# Substitutions in a minibinder against a MADF domain-containing protein

Target, a MADF domain-containing protein from Obtectomera: MWSNARELEFLEAYQRESILWNPKDARYKDKQLVHDAWLRISSDLDIPVEELKKKRDSLLATYRNHRRKVRLSLQSGAGAGSVYKPFWFAYDCMNSFLHDAVTSRKTLNTDTQVTKYLFPYMKPLI

Starting minibinder, 81 residues: SLLELLSQVDQEEFVEVLKEVKPFMEEQFKEEDYREVKRLIERLIKGEIKVQDLSENELEDLADIQYDYDDYLREKKQEQQ

Predicted complex (target, then binder):
Amino acid sequence: MWSNARELEFLEAYQRESILWNPKDARYKDKQLVHDAWLRISSDLDIPVEELKKKRDSLLATYRNHRRKVRLSLQSGAGAGSVYKPFWFAYDCMNSFLHDAVTSRKTLNTDTQVTKYLFPYMKPLI
Amino acid sequence: SLLELLSQVDQEEFVEVLKEVKPFMEEQFKEEDYREVKRLIERLIKGEIKVQDLSENELEDLADIQYDYDDYLREKKQEQQ
Repeated sequence: MWSNARELEFLEAYQRESILWNPKDARYKDKQLVHDAWLRISSDLDIPVEELKKKRDSLLATYRNHRRKVRLSLQSGAGAGSVYKPFWFAYDCMNSFLHDAVTSRKTLNTDTQVTKYLFPYMKPLI
Repeated sequence: SLLELLSQVDQEEFVEVLKEVKPFMEEQFKEEDYREVKRLIERLIKGEIKVQDLSENELEDLADIQYDYDDYLREKKQEQQ
């Protein structure tokens, strides 16, 4: 079972392996380097790679949902005192390195970004 | 424009993708993290709303989940090689 301390340990290791999360890293899609990075994290934490990838997906989902709640609270005109403030232990850590790597408000507001993520599903390439 | 692109979406094909995404969310995410998006997906699957009726915020929520699912599928394919 994952404790908050273990999840933060994982996030610190994950953050150091920028090829796993940073599309701007020139090596980002390199299959062998991605494989090696997961093995380093797995060795450091003594947790199988498959379990680490599931935890990564869960933490990202939680982060995106908190970010979504912040975004919606700003758009609803809730006022400064009513803006949603995540009380999740990992939010500040994940936001510190994922804010620019994950789609930002500016990026999501362009037709190109919404189209890029929705169109492969909604209008498959032939 | 976004409205023109959405008008070209095959609703039936989009719903079939959502049927694959929903169990992925249920397996990987905590219920509190996906409750609102799950409700949106269920309404789309049931035909209660159409993709062209979605707000920009709802489209962004689906795009985020689609990104996670595509990433999951890509990594599963790489593990099999």

The site has a helical face rich in basic residues, including target K53, R56, R64, R68 and R71, with D57, A61 and T62 among them. It extends to a more hydrophobic stretch around target V114, Y117, L118 and Y121. The starting binder lays its fourth helix across both regions, while its loop residues F29 and D33 meet the helical face.

All structures and binding effects described here are inferred by computation, and none has been measured. Each mutant carries one new binder substitution and is compared with the best design so far.

## Y67P

Y67P replaces a tyrosine in binder helix 4 that rests against target Y117. The substitution is expected to hurt, and the starting design is kept. The mutant cannot be placed reliably on the target. Proline removes the aromatic ring and lacks the backbone NH needed for helical hydrogen bonding, so it may distort the main interface helix.

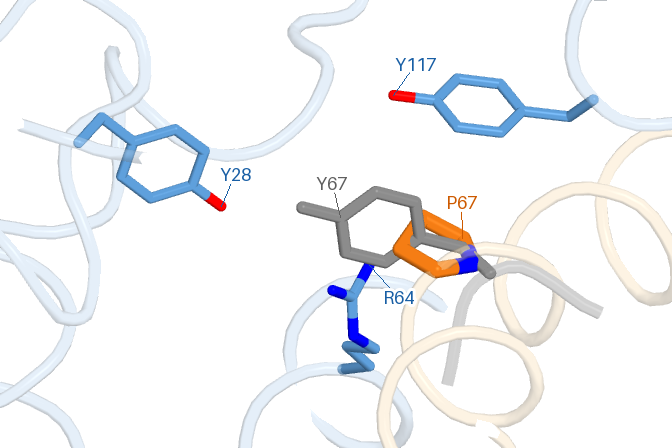
Y67P, laid onto the earlier design's pose near target Y28, R64 and Y117, with the old side chain gray, the new one orange and target residues blue. Throughout, dashed lines are the polar contacts of just the one model drawn; some don't hold up in repeat predictions, and the text doesn't count them.

## F29I

Binder F29, a loop residue lying against target D57 and A61, becomes isoleucine. This mutant underperforms in silico and has no dependable bound structure. Isoleucine is also hydrophobic, but its shorter, branched side chain may fail to cover the surface that a flat ring reaches.

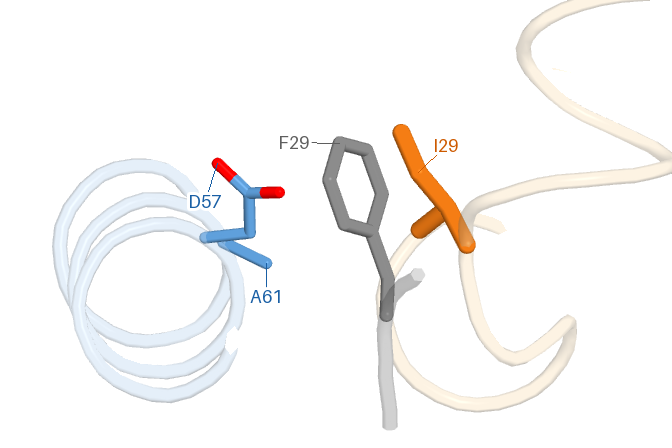
F29I beside target D57 and A61.

## D71R

D71R reverses a charge in binder helix 4, where the aspartate has no lasting contact with the target. The change is computed to be favorable and is carried forward. Binder R71 forms a salt bridge with target D57 and packs against target R56. It also comes near the positive charges of target R56 and R64, but pairing with an acid on this largely basic face appears to outweigh that repulsion.

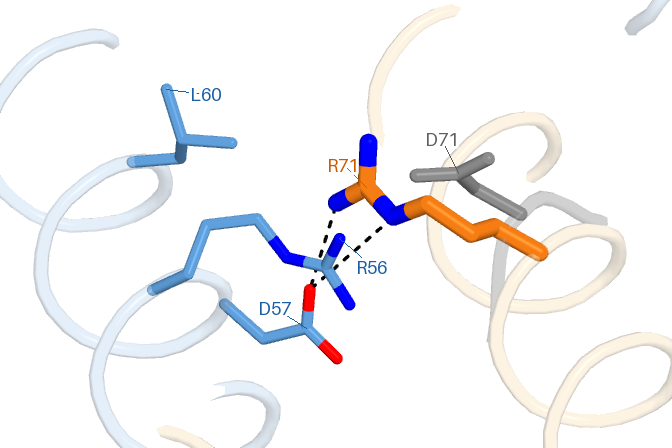
D71R with target R56, D57 and L60.

## R35K

In binder helix 3, R35 makes no consistent target contact and is changed to lysine. The mutant outperforms in silico, so the best design so far now carries D71R+R35K. K35 does not engage the target either. Its neighbor Y34, however, settles against target A61, R64 and N65, while binder D33 leaves target A61 and binder E36 stops packing on target R68. The benefit may be indirect, through repositioning of the adjoining loop, though the contacts do not show how lysine would cause this.

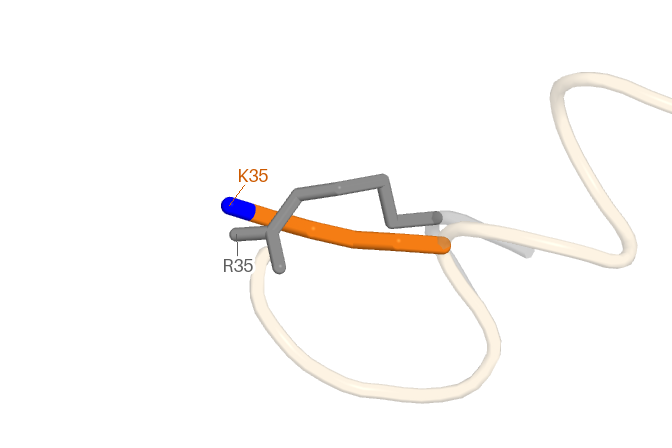
R35K, with no target residue close enough to be drawn.

## V17K

V17K puts lysine into binder helix 2 in place of a valine that, by this stage, no longer touches the target consistently. The result is computed to be unfavorable. Binder K17 and E13 both come to lie against target Y121, but binder L2, V9 and Y34 lose their packing on target V114, F119 and A61, respectively. Accommodating the long, charged side chain may cost more hydrophobic contact than it supplies.

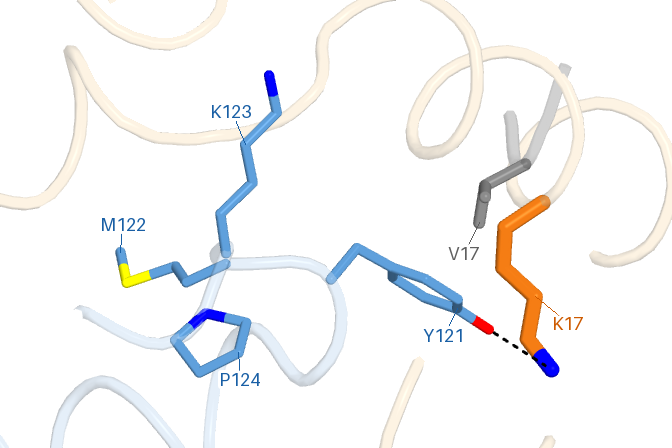
V17K near target Y121, M122, K123 and P124.

## L2Y

Binder L2, in helix 1, packs against target V114 and has a backbone hydrogen bond to target D111. Replacing it with tyrosine is expected to hurt substantially. The binder shifts on the target, Y2 finds no stable partner, and binder Y34 comes away from target A61, R64 and N65. The bulkier ring probably does not fit where leucine sits.

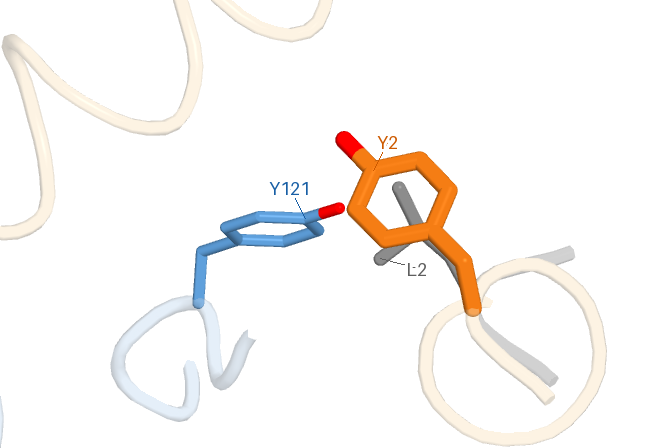
L2Y and target Y121, with the earlier binder laid onto the mutant's pose.

## D64Y

Binder D64 in helix 4, now only grazing target R64, is exchanged for tyrosine. In silico, the mutant underperforms. The ring packs against target R64 and S104 and hydrogen-bonds to the backbone of target T103 and S104, yet binder Y34 loses its hold on target A61, R64 and N65. The new contacts seem not to repay that loss and the removal of a negative charge facing a basic surface.

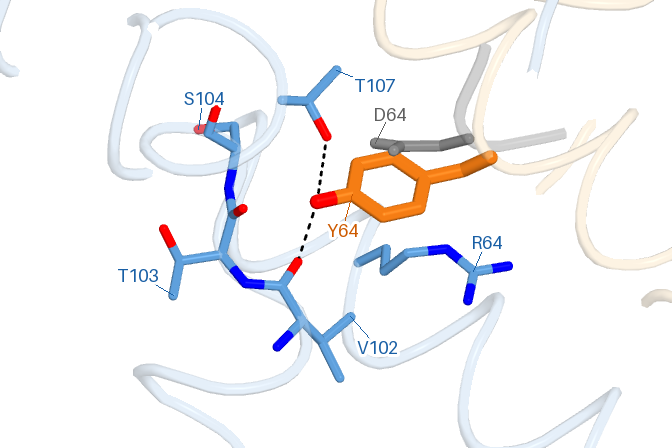
D64Y among target R64, V102, T103, S104 and T107.

## F14W

F14W enlarges an aromatic residue in binder helix 2 that has no steady target partner in the best design so far. The substitution is computed to be strongly unfavorable. W14 reaches target L118 and F119, but the binder changes position and its Y34 separates from target A61, R64 and N65. The larger ring may gain local packing by displacing the rest of the interface.

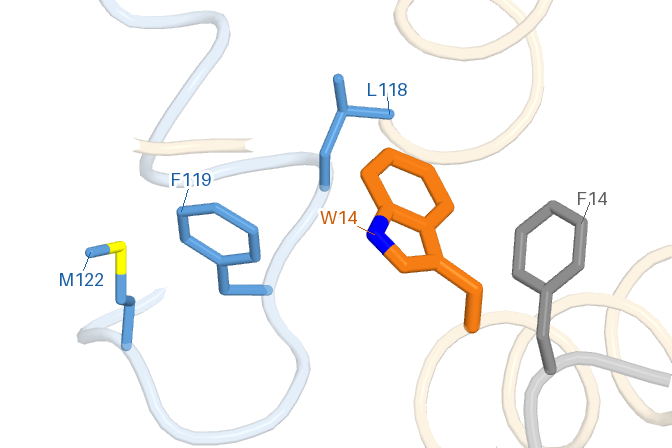
F14W next to target L118, F119 and M122.

## L2T

L2T places a small, polar side chain at the binder position that meets target D111 and V114. It is expected to hurt. T2 only brushes target D111 and no longer packs on V114, and binder Y34 loses target R64, N65 and R68. Together with L2Y, this suggests that leucine's size and aliphatic shape suit the spot, as neither replacement keeps the V114 contact.

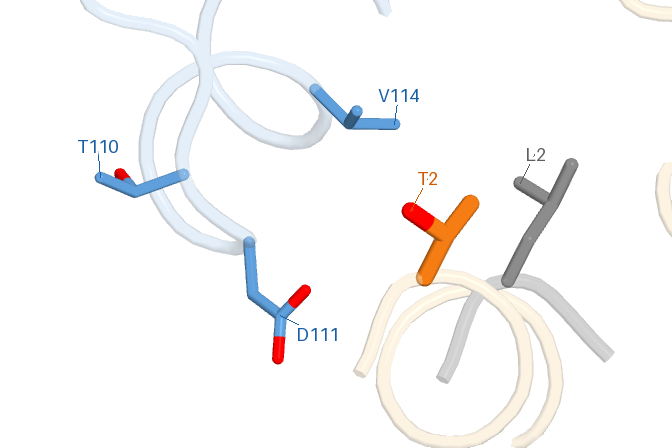
L2T with target T110, D111 and V114.

## D70F

Binder D70 in helix 4 hydrogen-bonds to target Y121 in the starting design but now touches it only lightly. With phenylalanine here, the mutant underperforms in silico. F70 makes no persistent target contact, the binding position moves, and binder Y34 parts from target A61, R64 and N65. A nearby target tyrosine is apparently not enough to make an aromatic ring useful here.

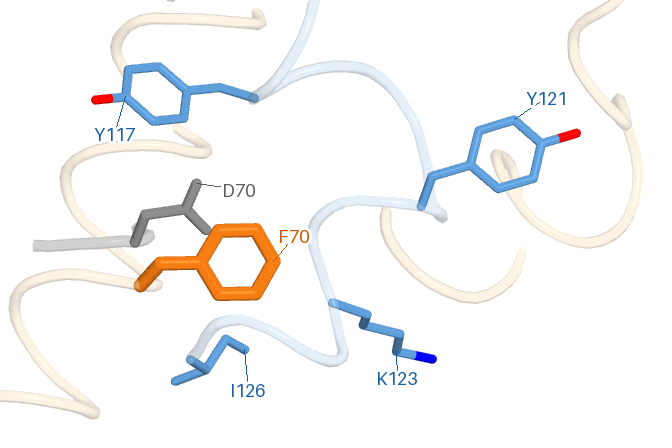
D70F near target Y117, Y121, K123 and I126.

## D70M

D70M exchanges the same aspartate, at the edge of target Y121, for a flexible hydrophobic side chain. The computed effect is highly unfavorable. M70 does pack against target Y121, but binder Y34 again loses target A61, R64 and N65. Both replacements remove a carboxylate, suggesting that charge or small size matters at this position. The contacts do not explain why methionine fares worse than phenylalanine.

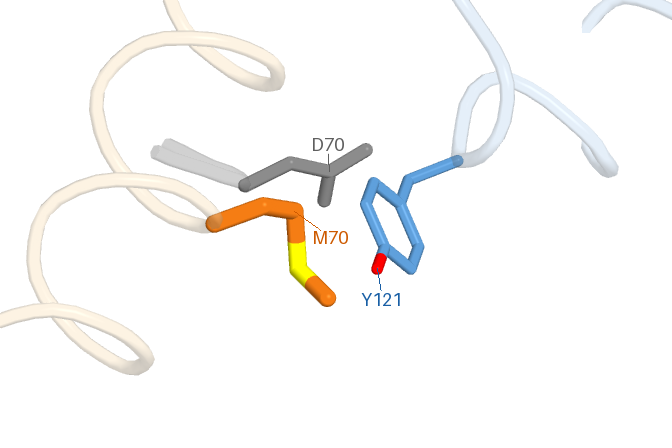
D70M beside target Y121.

## L62I

Binder L62 in helix 4 lies against target L118 and is changed to its isomer, isoleucine. This is expected to hurt. I62 has no steady target contact. Binder Q8 and D10 gain backbone hydrogen bonds with target K123 and Y121, respectively, while binder V9 loses target F119 and binder Y34 loses target R64 and N65. Branching closer to the backbone may alter how this hydrophobic region fits together.

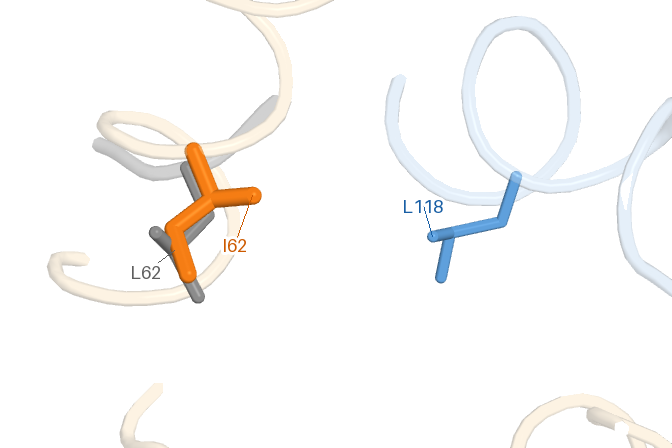
L62I and target L118.

## D33P

D33P replaces a binder loop aspartate that packs against and hydrogen-bonds to target T62. The mutant underperforms by a wide margin in silico. P33 sits against target N65 instead, and the binder shifts. Binder Y34 gains a hydrogen bond to target R64 but loses packing on N65 and R68, and binder L2 leaves target V114. Proline cannot supply the side-chain hydrogen bond and probably also constrains the loop that presents Y34.

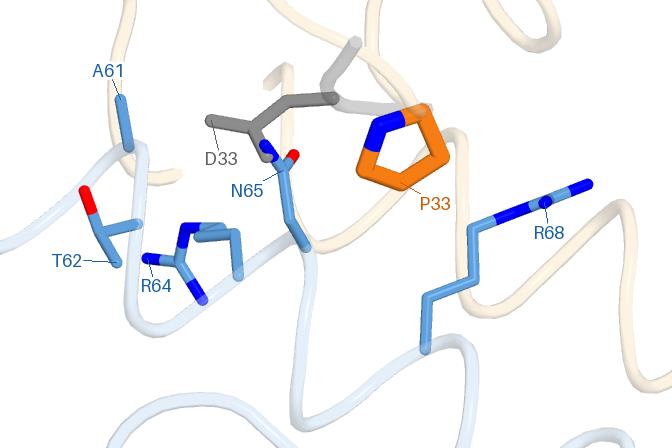
D33P with target A61, T62, R64, N65 and R68.

## L62E

L62E introduces an acid in place of the binder leucine that contacts target L118. It is computed to be very unfavorable, and no reliable binding arrangement emerges. A charge is likely costly in these hydrophobic surroundings, whether it disturbs the interface or the binder's own fold. L62I points to a need for the right shape as well.

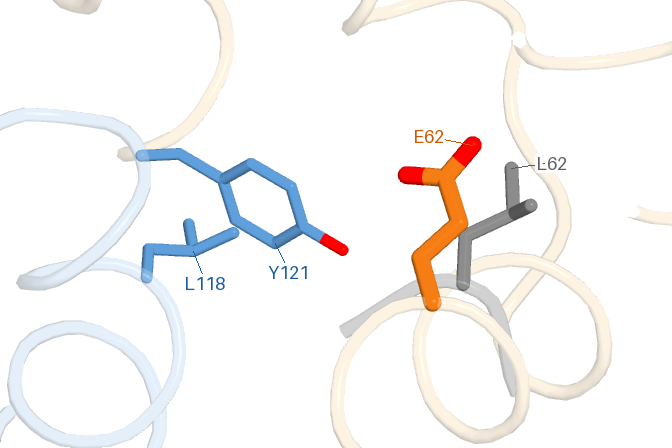
L62E near target L118 and Y121.

## Q28R

Binder Q28 in helix 2, in marginal contact with target K54 and S58, becomes arginine. The substitution is expected to help and joins D71R+R35K in the best design so far. R28 forms salt bridges with target E50 and D57 and packs along K54 and D57. Binder L62 loses its contact with target L118, while binder R71 is no longer close to the like charge of target R64. Arginine's length and charge probably let it pair with acids that glutamine leaves unused.

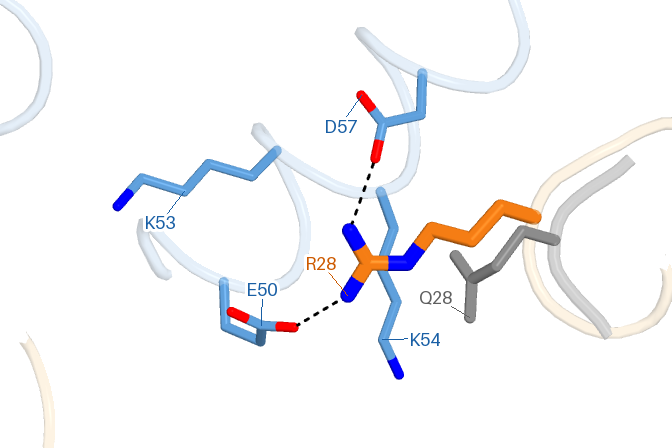
Q28R among target E50, K53, K54 and D57.

## Q66M

Binder Q66 in helix 4 packs against target L118 and is replaced with methionine. The mutant underperforms in silico and is not kept. M66 retains the L118 contact, and binder F29 and D33 gain packing on target D57 and A61, respectively, but binder Y34 loses target A61, N65 and R68. Added hydrophobicity brings no new partner at position 66, and the local contacts leave the distant rearrangement unexplained.

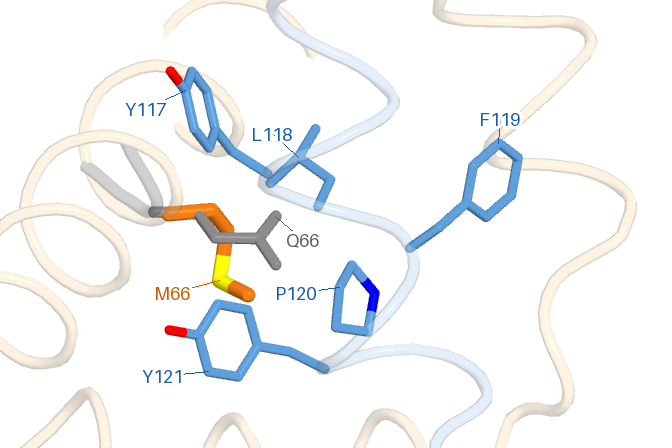
Q66M with target Y117, L118, F119, P120 and Y121.

## The final design

The best design overall carries Q28R+R35K+D71R and far outperforms the starting design in silico, with a confidently predicted interface.

Final sequence: SLLELLSQVDQEEFVEVLKEVKPFMEERFKEEDYKEVKRLIERLIKGEIKVQDLSENELEDLADIQYDYDRYLREKKQEQQ

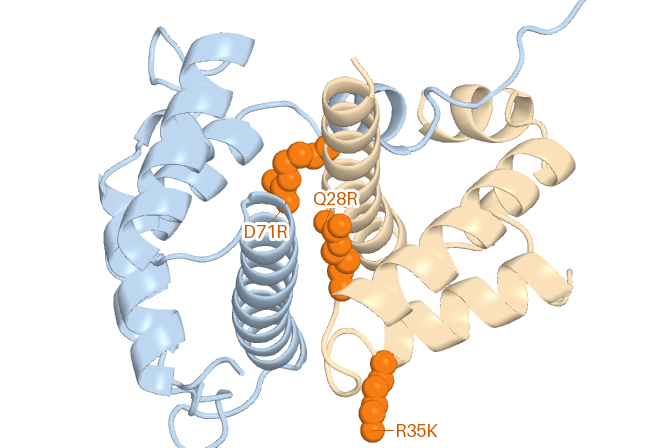
The whole final complex, with the target pale blue, the binder pale orange and the side chains that differ from the start as orange spheres.

## What this target wants from a binder

The predictions favor charges matched to their local partners. Arginines at binder positions 28 and 71 converge on target D57, with R28 also reaching target E50. Elsewhere the basic face takes acids: binder E36 and D61 pair with target R68, D61 also with R71, D68 with R64, E75 with R56, E27 with K54 and E60 with K106. These acid pairings appear in the final model but were not tested individually.

In the central binder loop, the predictions favor aromatic F29 against target A61 and hydrogen-bonding D33 at target T62, with lysine preferred to arginine at nearby position 35. Binder Y34 lies across target A61, R64, N65 and R68. Its packing erodes in many underperforming mutants, which suggests an important role, although no substitution tests it directly.

At the hydrophobic end, binder L6, V9, F14 and Q66 cover target L118 and F119, and binder Y67 hydrogen-bonds to target Y28. Leucine is preferred to the replacements tried at binder positions 2 and 62, even though neither is a steady contact in the final model.

The predictions argue against proline at binder positions 33 and 67, charged replacements for V17 or L62, a larger ring at position 14, and hydrophobic replacements for D64, Q66 or D70. Several of these create a local contact while others are lost, so a new contact is best judged by what happens across the whole interface.